Interviewer: The target is cysteine-rich DPF motif domain-containing protein 1 from Apocrita, possibly just one domain of it.

Target sequence: MENNKDDKRDVGGNFECSSCKLYEKFDYKGTKPPFARNILFLEDCYVMKDPFSLPNRGEVLVIGGDCSICNKQICSNCSIFYAKRFCNECLTNNVDKFPVQLITKIINTN

Starting minibinder: SLKEEIKELFQESFKKIFPKVKGKELLIKKAEERLIENAEEYLEEKDAEKFKEFLEEFVENIKEYLGGDKEKLKEFRKNIYEIFINELN

In silico complex, binder last:
Amino acid sequence: MENNKDDKRDVGGNFECSSCKLYEKFDYKGTKPPFARNILFLEDCYVMKDPFSLPNRGEVLVIGGDCSICNKQICSNCSIFYAKRFCNECLTNNVDKFPVQLITKIINTN
Amino acid sequence: SLKEEIKELFQESFKKIFPKVKGKELLIKKAEERLIENAEEYLEEKDAEKFKEFLEEFVENIKEYLGGDKEKLKEFRKNIYEIFINELN
């Protein structure tokens, strides 16, 4: 990898969820994937092309992102988006900093 | 129904084709969803030729992203296509 004048939007890499260990090779990290022009994320996401998409649809899969508290990679299933992405561990370790409705939602979906 | 037959075959084939795919749950789930979605759309259009083309590419992508035994993937492709053709007829 090298140089880096490139912003990381166009560089692929390896993703591993810190919680469930889901792992994938992502095609793009950033807010504007070049292969899905109609998408703009609120923060950087790890994204891959959907290899099983219908022909001509060019769909994408959002694998996950970084937790806003611990900065670890966390997949969409192991995290909650509330203005920013948070892993479930950081949410449960900081319950008094989040609305009780959000904490209850996490408990009910587990 | 077409959806149920494909789902059962996909899930039955899962252990045979993907014996050790921990950590790939996102792609496995998406593959099942897309296979069913494409089969239903091409059945509605009555376009077996395009479904066959999709299925050939689908199996290649299964092999590339998930791995699996080459002969079992060929059998899987054949069985899915037979389900589709039986429903079309």

Designer: Every structure and outcome here is computed by a prediction model, and none is confirmed by experiment.

Interviewer: The first design makes L27->K and E37->F in the binder's second helix. L27 sits against target E24, M48, P51 and F52, while E37 has no steady partner. What happens?

Designer: It ranks far worse than the start, and the model cannot place it reliably. A charged lysine probably suits that mostly nonpolar patch poorly, though E37->F may contribute.

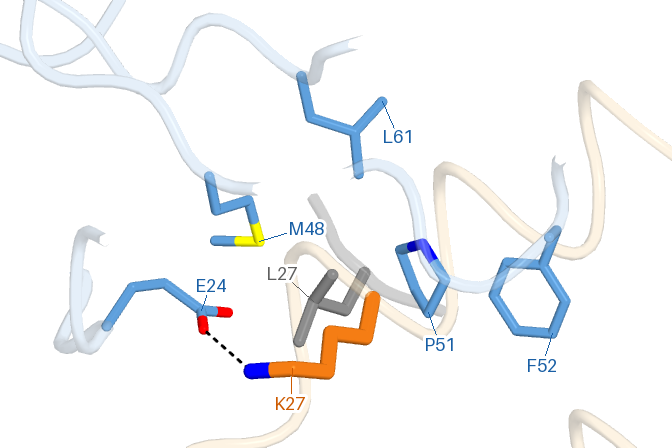
Binder L27->K near target E24, M48, P51 and F52, with the old side chain gray, the new one orange and target residues blue. Each close-up shows one of several predicted models, with close polar atoms joined by dashes; the description keeps to bonds found in a majority of the models.

Interviewer: Back on the start, what about R34->W with E41->Q? R34 forms salt bridges with target D50 and E59 and touches F52; E41 pairs with target R57.

Designer: It is less likely to bind, by the model, and its placement is uncertain. Both mutations remove a charge that complements the target, a plausible cause.

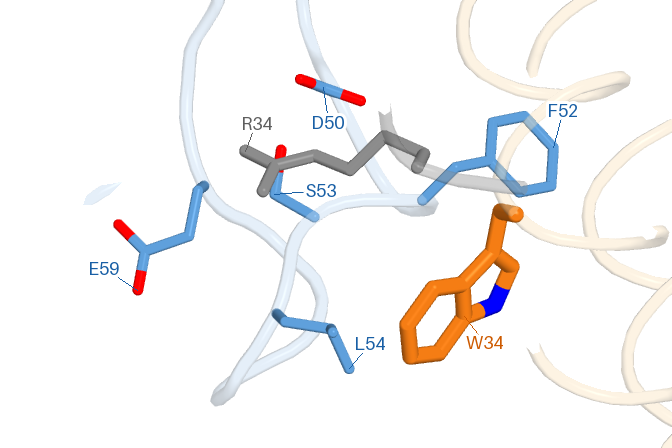
Binder R34->W near target D50, F52 and E59.

Interviewer: And R34->I with N61->Y? Binder N61, in the third helix, hydrogen-bonds to the backbone of target P51 and touches P51 and F52.

Designer: That is far inferior by the score, with no dependable arrangement to inspect. Isoleucine cannot make arginine's salt bridges, and tyrosine may be too bulky.

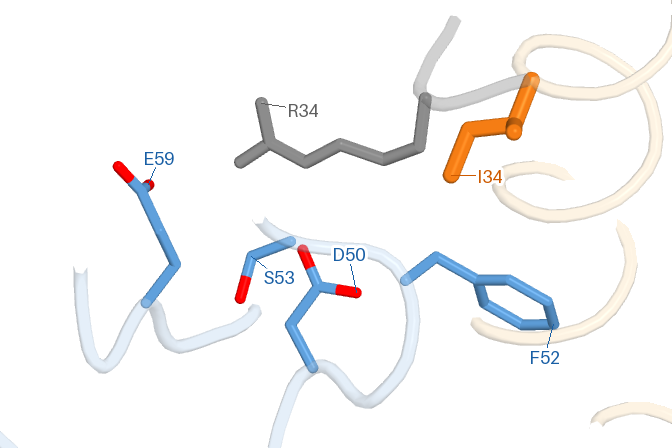
Binder R34->I beside target D50, F52, S53 and E59.

Interviewer: Suppose the same two contacts change through R34->I and N61->E.

Designer: It also ranks far worse, again without a reliable placement. The shared loss of arginine is suspect, but neither design tests it alone.

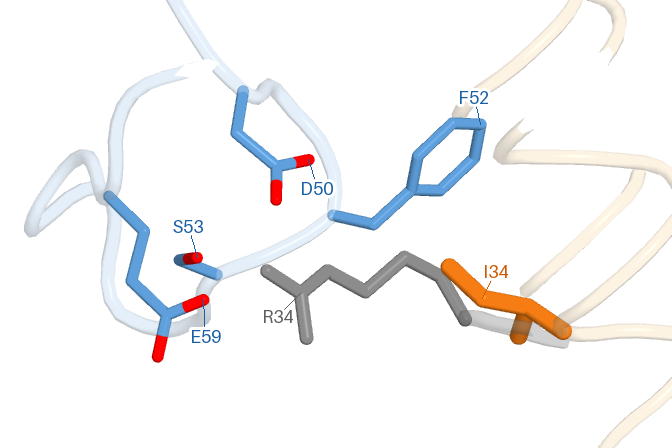
Binder R34->I with target D50, F52, S53 and E59.

Interviewer: Next come K30->Q and F54->Y. In the second helix, K30 rests on target L61; in the third, F54 only grazes target F52.

Designer: The pair is predicted to stabilize the complex, giving the best design so far. Q30 hydrogen-bonds to target D50 and touches F52 and L61. Y54 bonds to the backbone of target F52 and meets L54. These new hydrogen bonds likely outweigh the contacts lost with target Y23 and M48, though I cannot divide the credit.

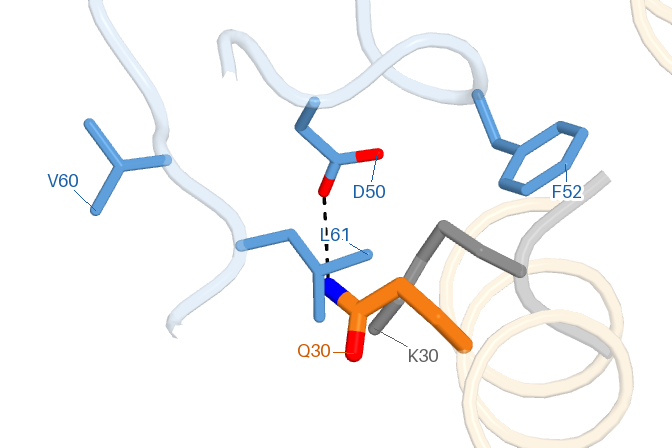
Binder K30->Q near target D50, F52 and L61.

Interviewer: On that background, what do Y42->L and Y65->F do? Y42 leans on target L54, and Y65, in the third helix, on target M48 and P51.

Designer: The design ranks better, so both stay. F65 keeps the same partners, L42 hardly reaches the target, and binder L26 gains target L61. A ring without a hydroxyl may suit the nonpolar methionine and proline, but Y42->L could matter too.

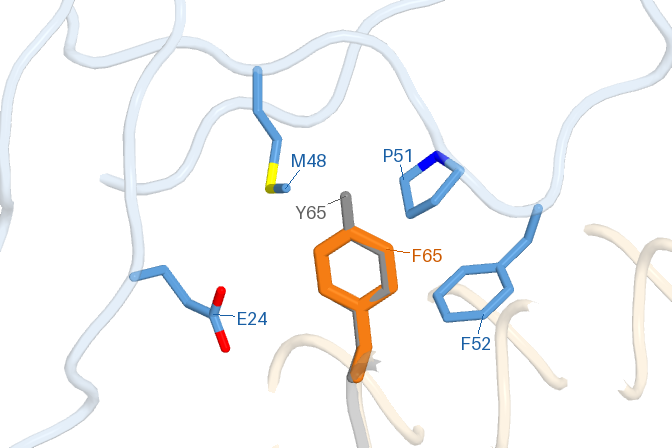
Binder Y65->F near target M48 and P51.

Interviewer: How about N38->Q and F58->Y? N38, in the second helix, touches target L54; F58, in the third, touches target F52.

Designer: It is inferior by the score to the best design so far. Both keep their partners, so the contacts explain little. The added hydroxyl may be unwelcome beside the target's ring.

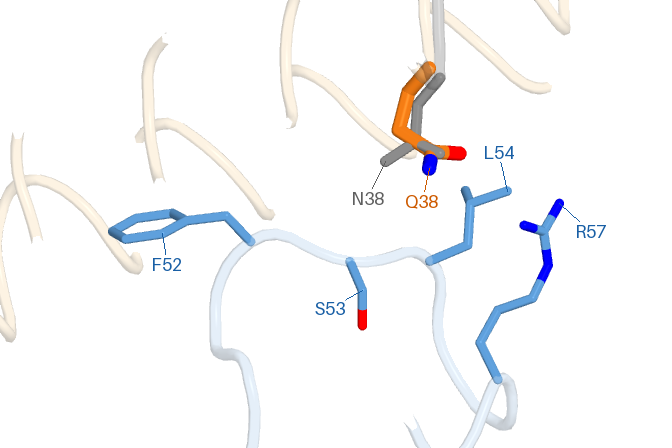
Binder N38->Q near target F52 and L54.

Interviewer: Consider Q30->S and R34->D, at two residues that both engage target D50 and F52.

Designer: They are predicted to destabilize the complex. The binder shifts, and although S30 still bonds to target D50, the salt bridges at position 34 vanish. Aspartate is probably repelled by target D50 and E59, and serine covers less surface.

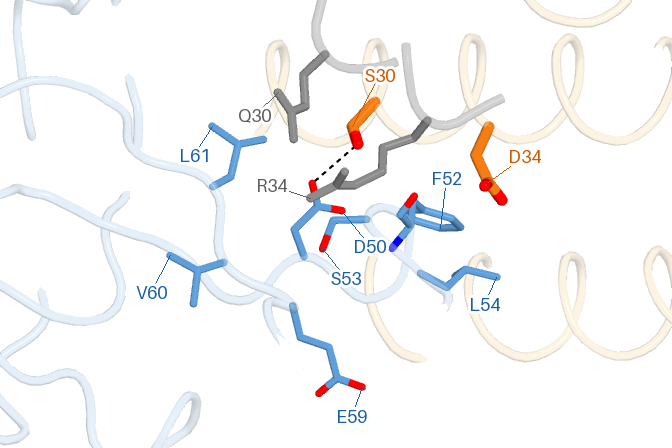
Binder Q30->S and R34->D near target D50, F52, E59 and L61.

Interviewer: What if N38->Q, facing target L54, comes with F65->A, facing target M48 and P51?

Designer: That is much less likely to bind, by the model. Q38 keeps its partner, but A65 has no lasting contact. N38->Q cost less with F58->Y, which suggests that losing the ring matters.

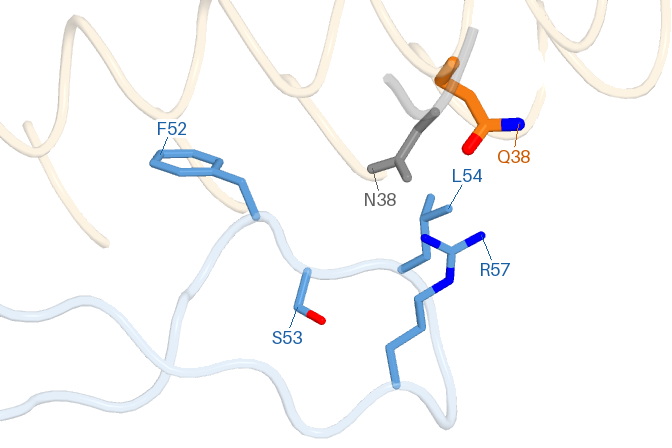
Binder N38->Q beside target S53, L54 and R57.

Interviewer: Now L27->F with R34->I. In the best design so far, L27 touches target E24, and R34 holds its two salt bridges.

Designer: It ranks far worse. F27 reaches target L22, E24, M48, F52 and L61, while I34 lies against D50, F52 and S53. The extra nonpolar contact apparently cannot replace the charge pairing, or the ring itself fits awkwardly.

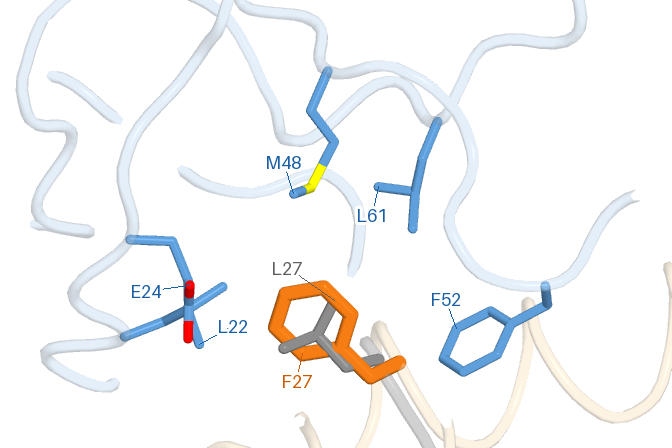
Binder L27->F among target L22, E24, M48, F52 and L61.

Interviewer: And P19->K with N61->Q? P19 is in a binder loop with no steady target contact, and N61 still bonds to the backbone of target P51.

Designer: This is superior by the score and becomes the best design so far. Q61 touches target P51 and F52 without the hydrogen bond, and K19 makes no lasting contact. The contacts don't explain the gain; glutamine may fit more comfortably, or the loop may benefit from losing proline.

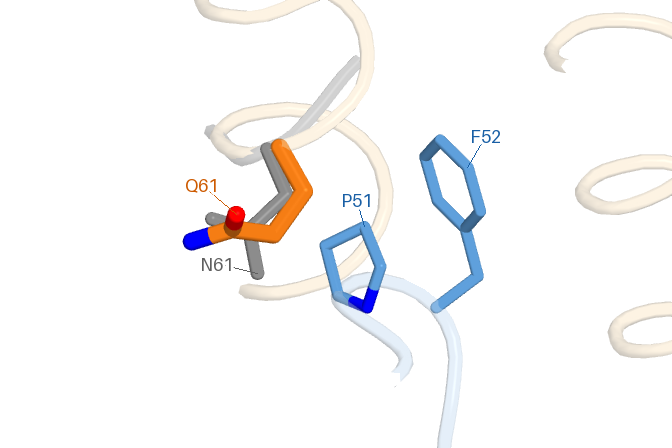
Binder N61->Q beside target P51 and F52.

Interviewer: From there, what about A31->I and R34->I? Both second-helix residues touch target F52, and R34 also pairs with target D50 and E59.

Designer: The design ranks worse. I31 adds target L61, but the salt bridges disappear, and binder L26 loses target L22, L61 and I63. Missing charge and crowding are both plausible causes.

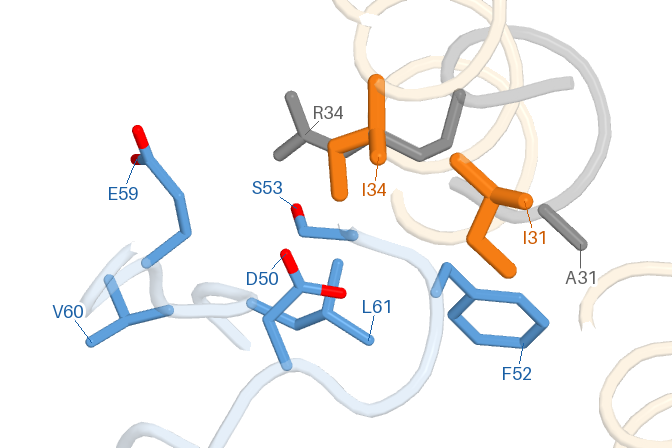
Binder R34->I and A31->I near target D50, F52, E59 and L61.

Interviewer: Take E25->M and Y54->L. E25, early in the second helix, brushes target N77; Y54 bonds to the backbone of target F52 and touches L54.

Designer: They are predicted to destabilize the complex greatly. M25 finds no steady partner. The new leucine still meets target L54 but cannot make the hydrogen bond, which hints that tyrosine's hydroxyl is valuable.

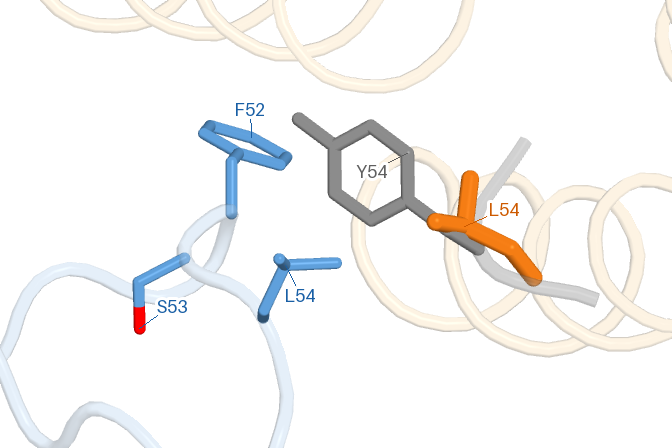
Binder Y54->L near target F52, S53 and L54.

Interviewer: What of L26->I with F65->L? L26, in the second helix, nestles against target L22, L61, I63 and N77, and F65 covers target M48 and P51.

Designer: It is less likely to bind, by the model. I26 keeps target L22 and N77 but trades L61 and I63 for C75 and S76. L65 merely skims target F52. Both stay hydrophobic, so shape is probably the difficulty.

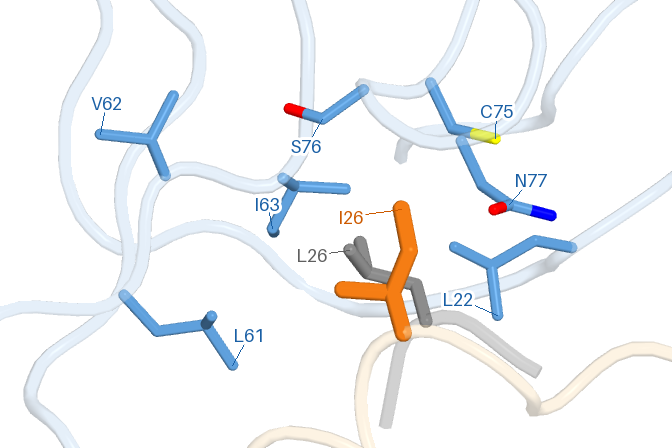
Binder L26->I near target L22, L61, I63, C75, S76 and N77.

Interviewer: How do G23->L and K29->L fare? Loop residue G23 lightly touches target C20 and L22; K29, in the second helix, just reaches target N77.

Designer: The result is far inferior by the score. L23 meets target K21 and L29 has no steady partner, while binder L26 loses target L61 and binder L27 loses target L22. Glycine may allow a turn that positions those two leucines.

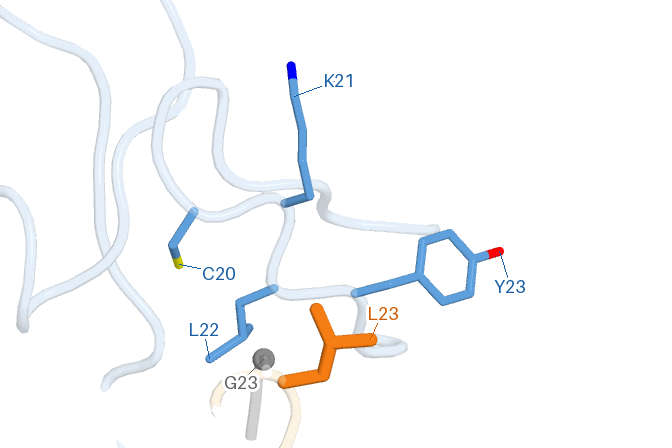
Binder G23->L near target C20, K21 and L22.

Interviewer: And L26->F, in the patch around target L22, L61 and I63, with K29->M, beside target N77?

Designer: It ranks far worse. F26 keeps those three partners and swaps target N77 for E24, M29 makes no lasting contact, and binder Q30 loses its bond to target D50. The ring may displace the helix, though removing K29 could also hurt.

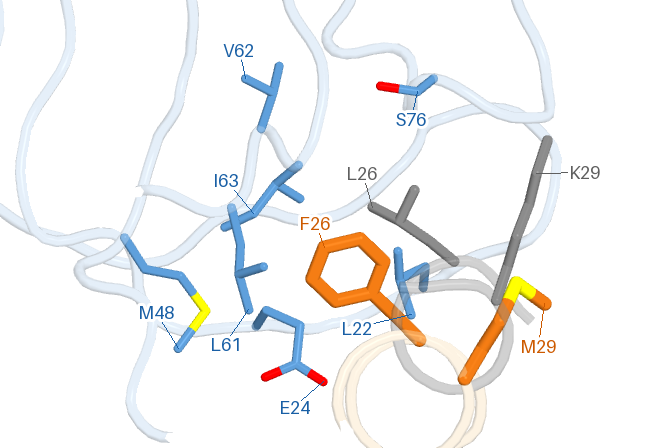
Binder L26->F and K29->M with target L22, E24, L61 and I63.

Interviewer: What about N38->M and Q61->M? N38 touches target L54, and Q61 touches target P51 and F52.

Designer: That is much less likely to bind, by the model. Both methionines keep those partners, so the local contacts give no clear reason. Further away, binder L26 loses target N77 and binder L27 loses target L22, suggesting a subtly altered fit.

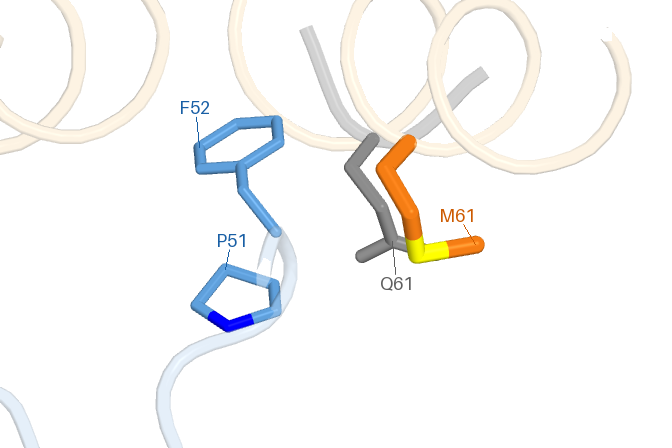
Binder Q61->M beside target P51 and F52.

Interviewer: Which design is best overall?

Designer: The one carrying K30->Q, F54->Y, Y42->L, Y65->F, P19->K and N61->Q. It ranks far better than the start, with a confidently predicted interface.

Final sequence: SLKEEIKELFQESFKKIFKKVKGKELLIKQAEERLIENAEELLEEKDAEKFKEYLEEFVEQIKEFLGGDKEKLKEFRKNIYEIFINELN

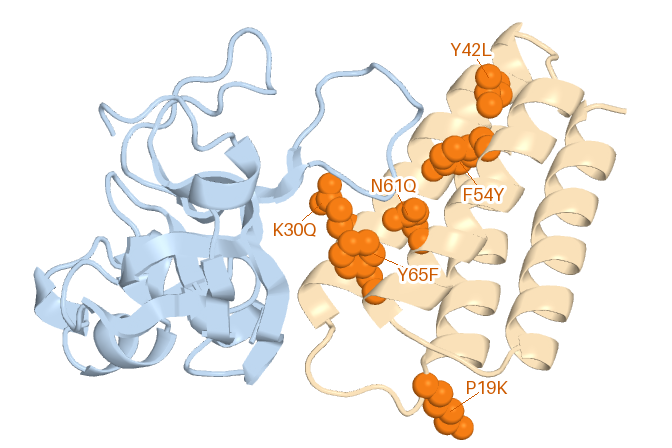
The final complex, with the target pale blue, the binder pale orange and side chains that differ from the start as orange spheres.

Interviewer: So what does this target want from a binder?

Designer: The predictions favor surrounding the target's P51 and F52 loop with binder A31, F58, Q61, I62 and an aromatic F65, which also covers target M48. They favor leucines at binder positions 26 and 27, against the nonpolar patch of target L22, L61 and I63.

Around that core, they favor matched polar groups. Binder R34 pairs with target D50 and E59, binder E41 with target R57, and binder K24 with target E24. Binder Q30 hydrogen-bonds to target D50, and binder Y54 to the backbone of target F52.

They disfavor replacing R34, shrinking F65, reshaping L26 or L27, lengthening N38, and putting hydrophobic residues at G23 or K29. Since mutations always come in pairs, each preference is an inference, but added hydrophobic contact repeatedly fails to help when charge pairing is lost.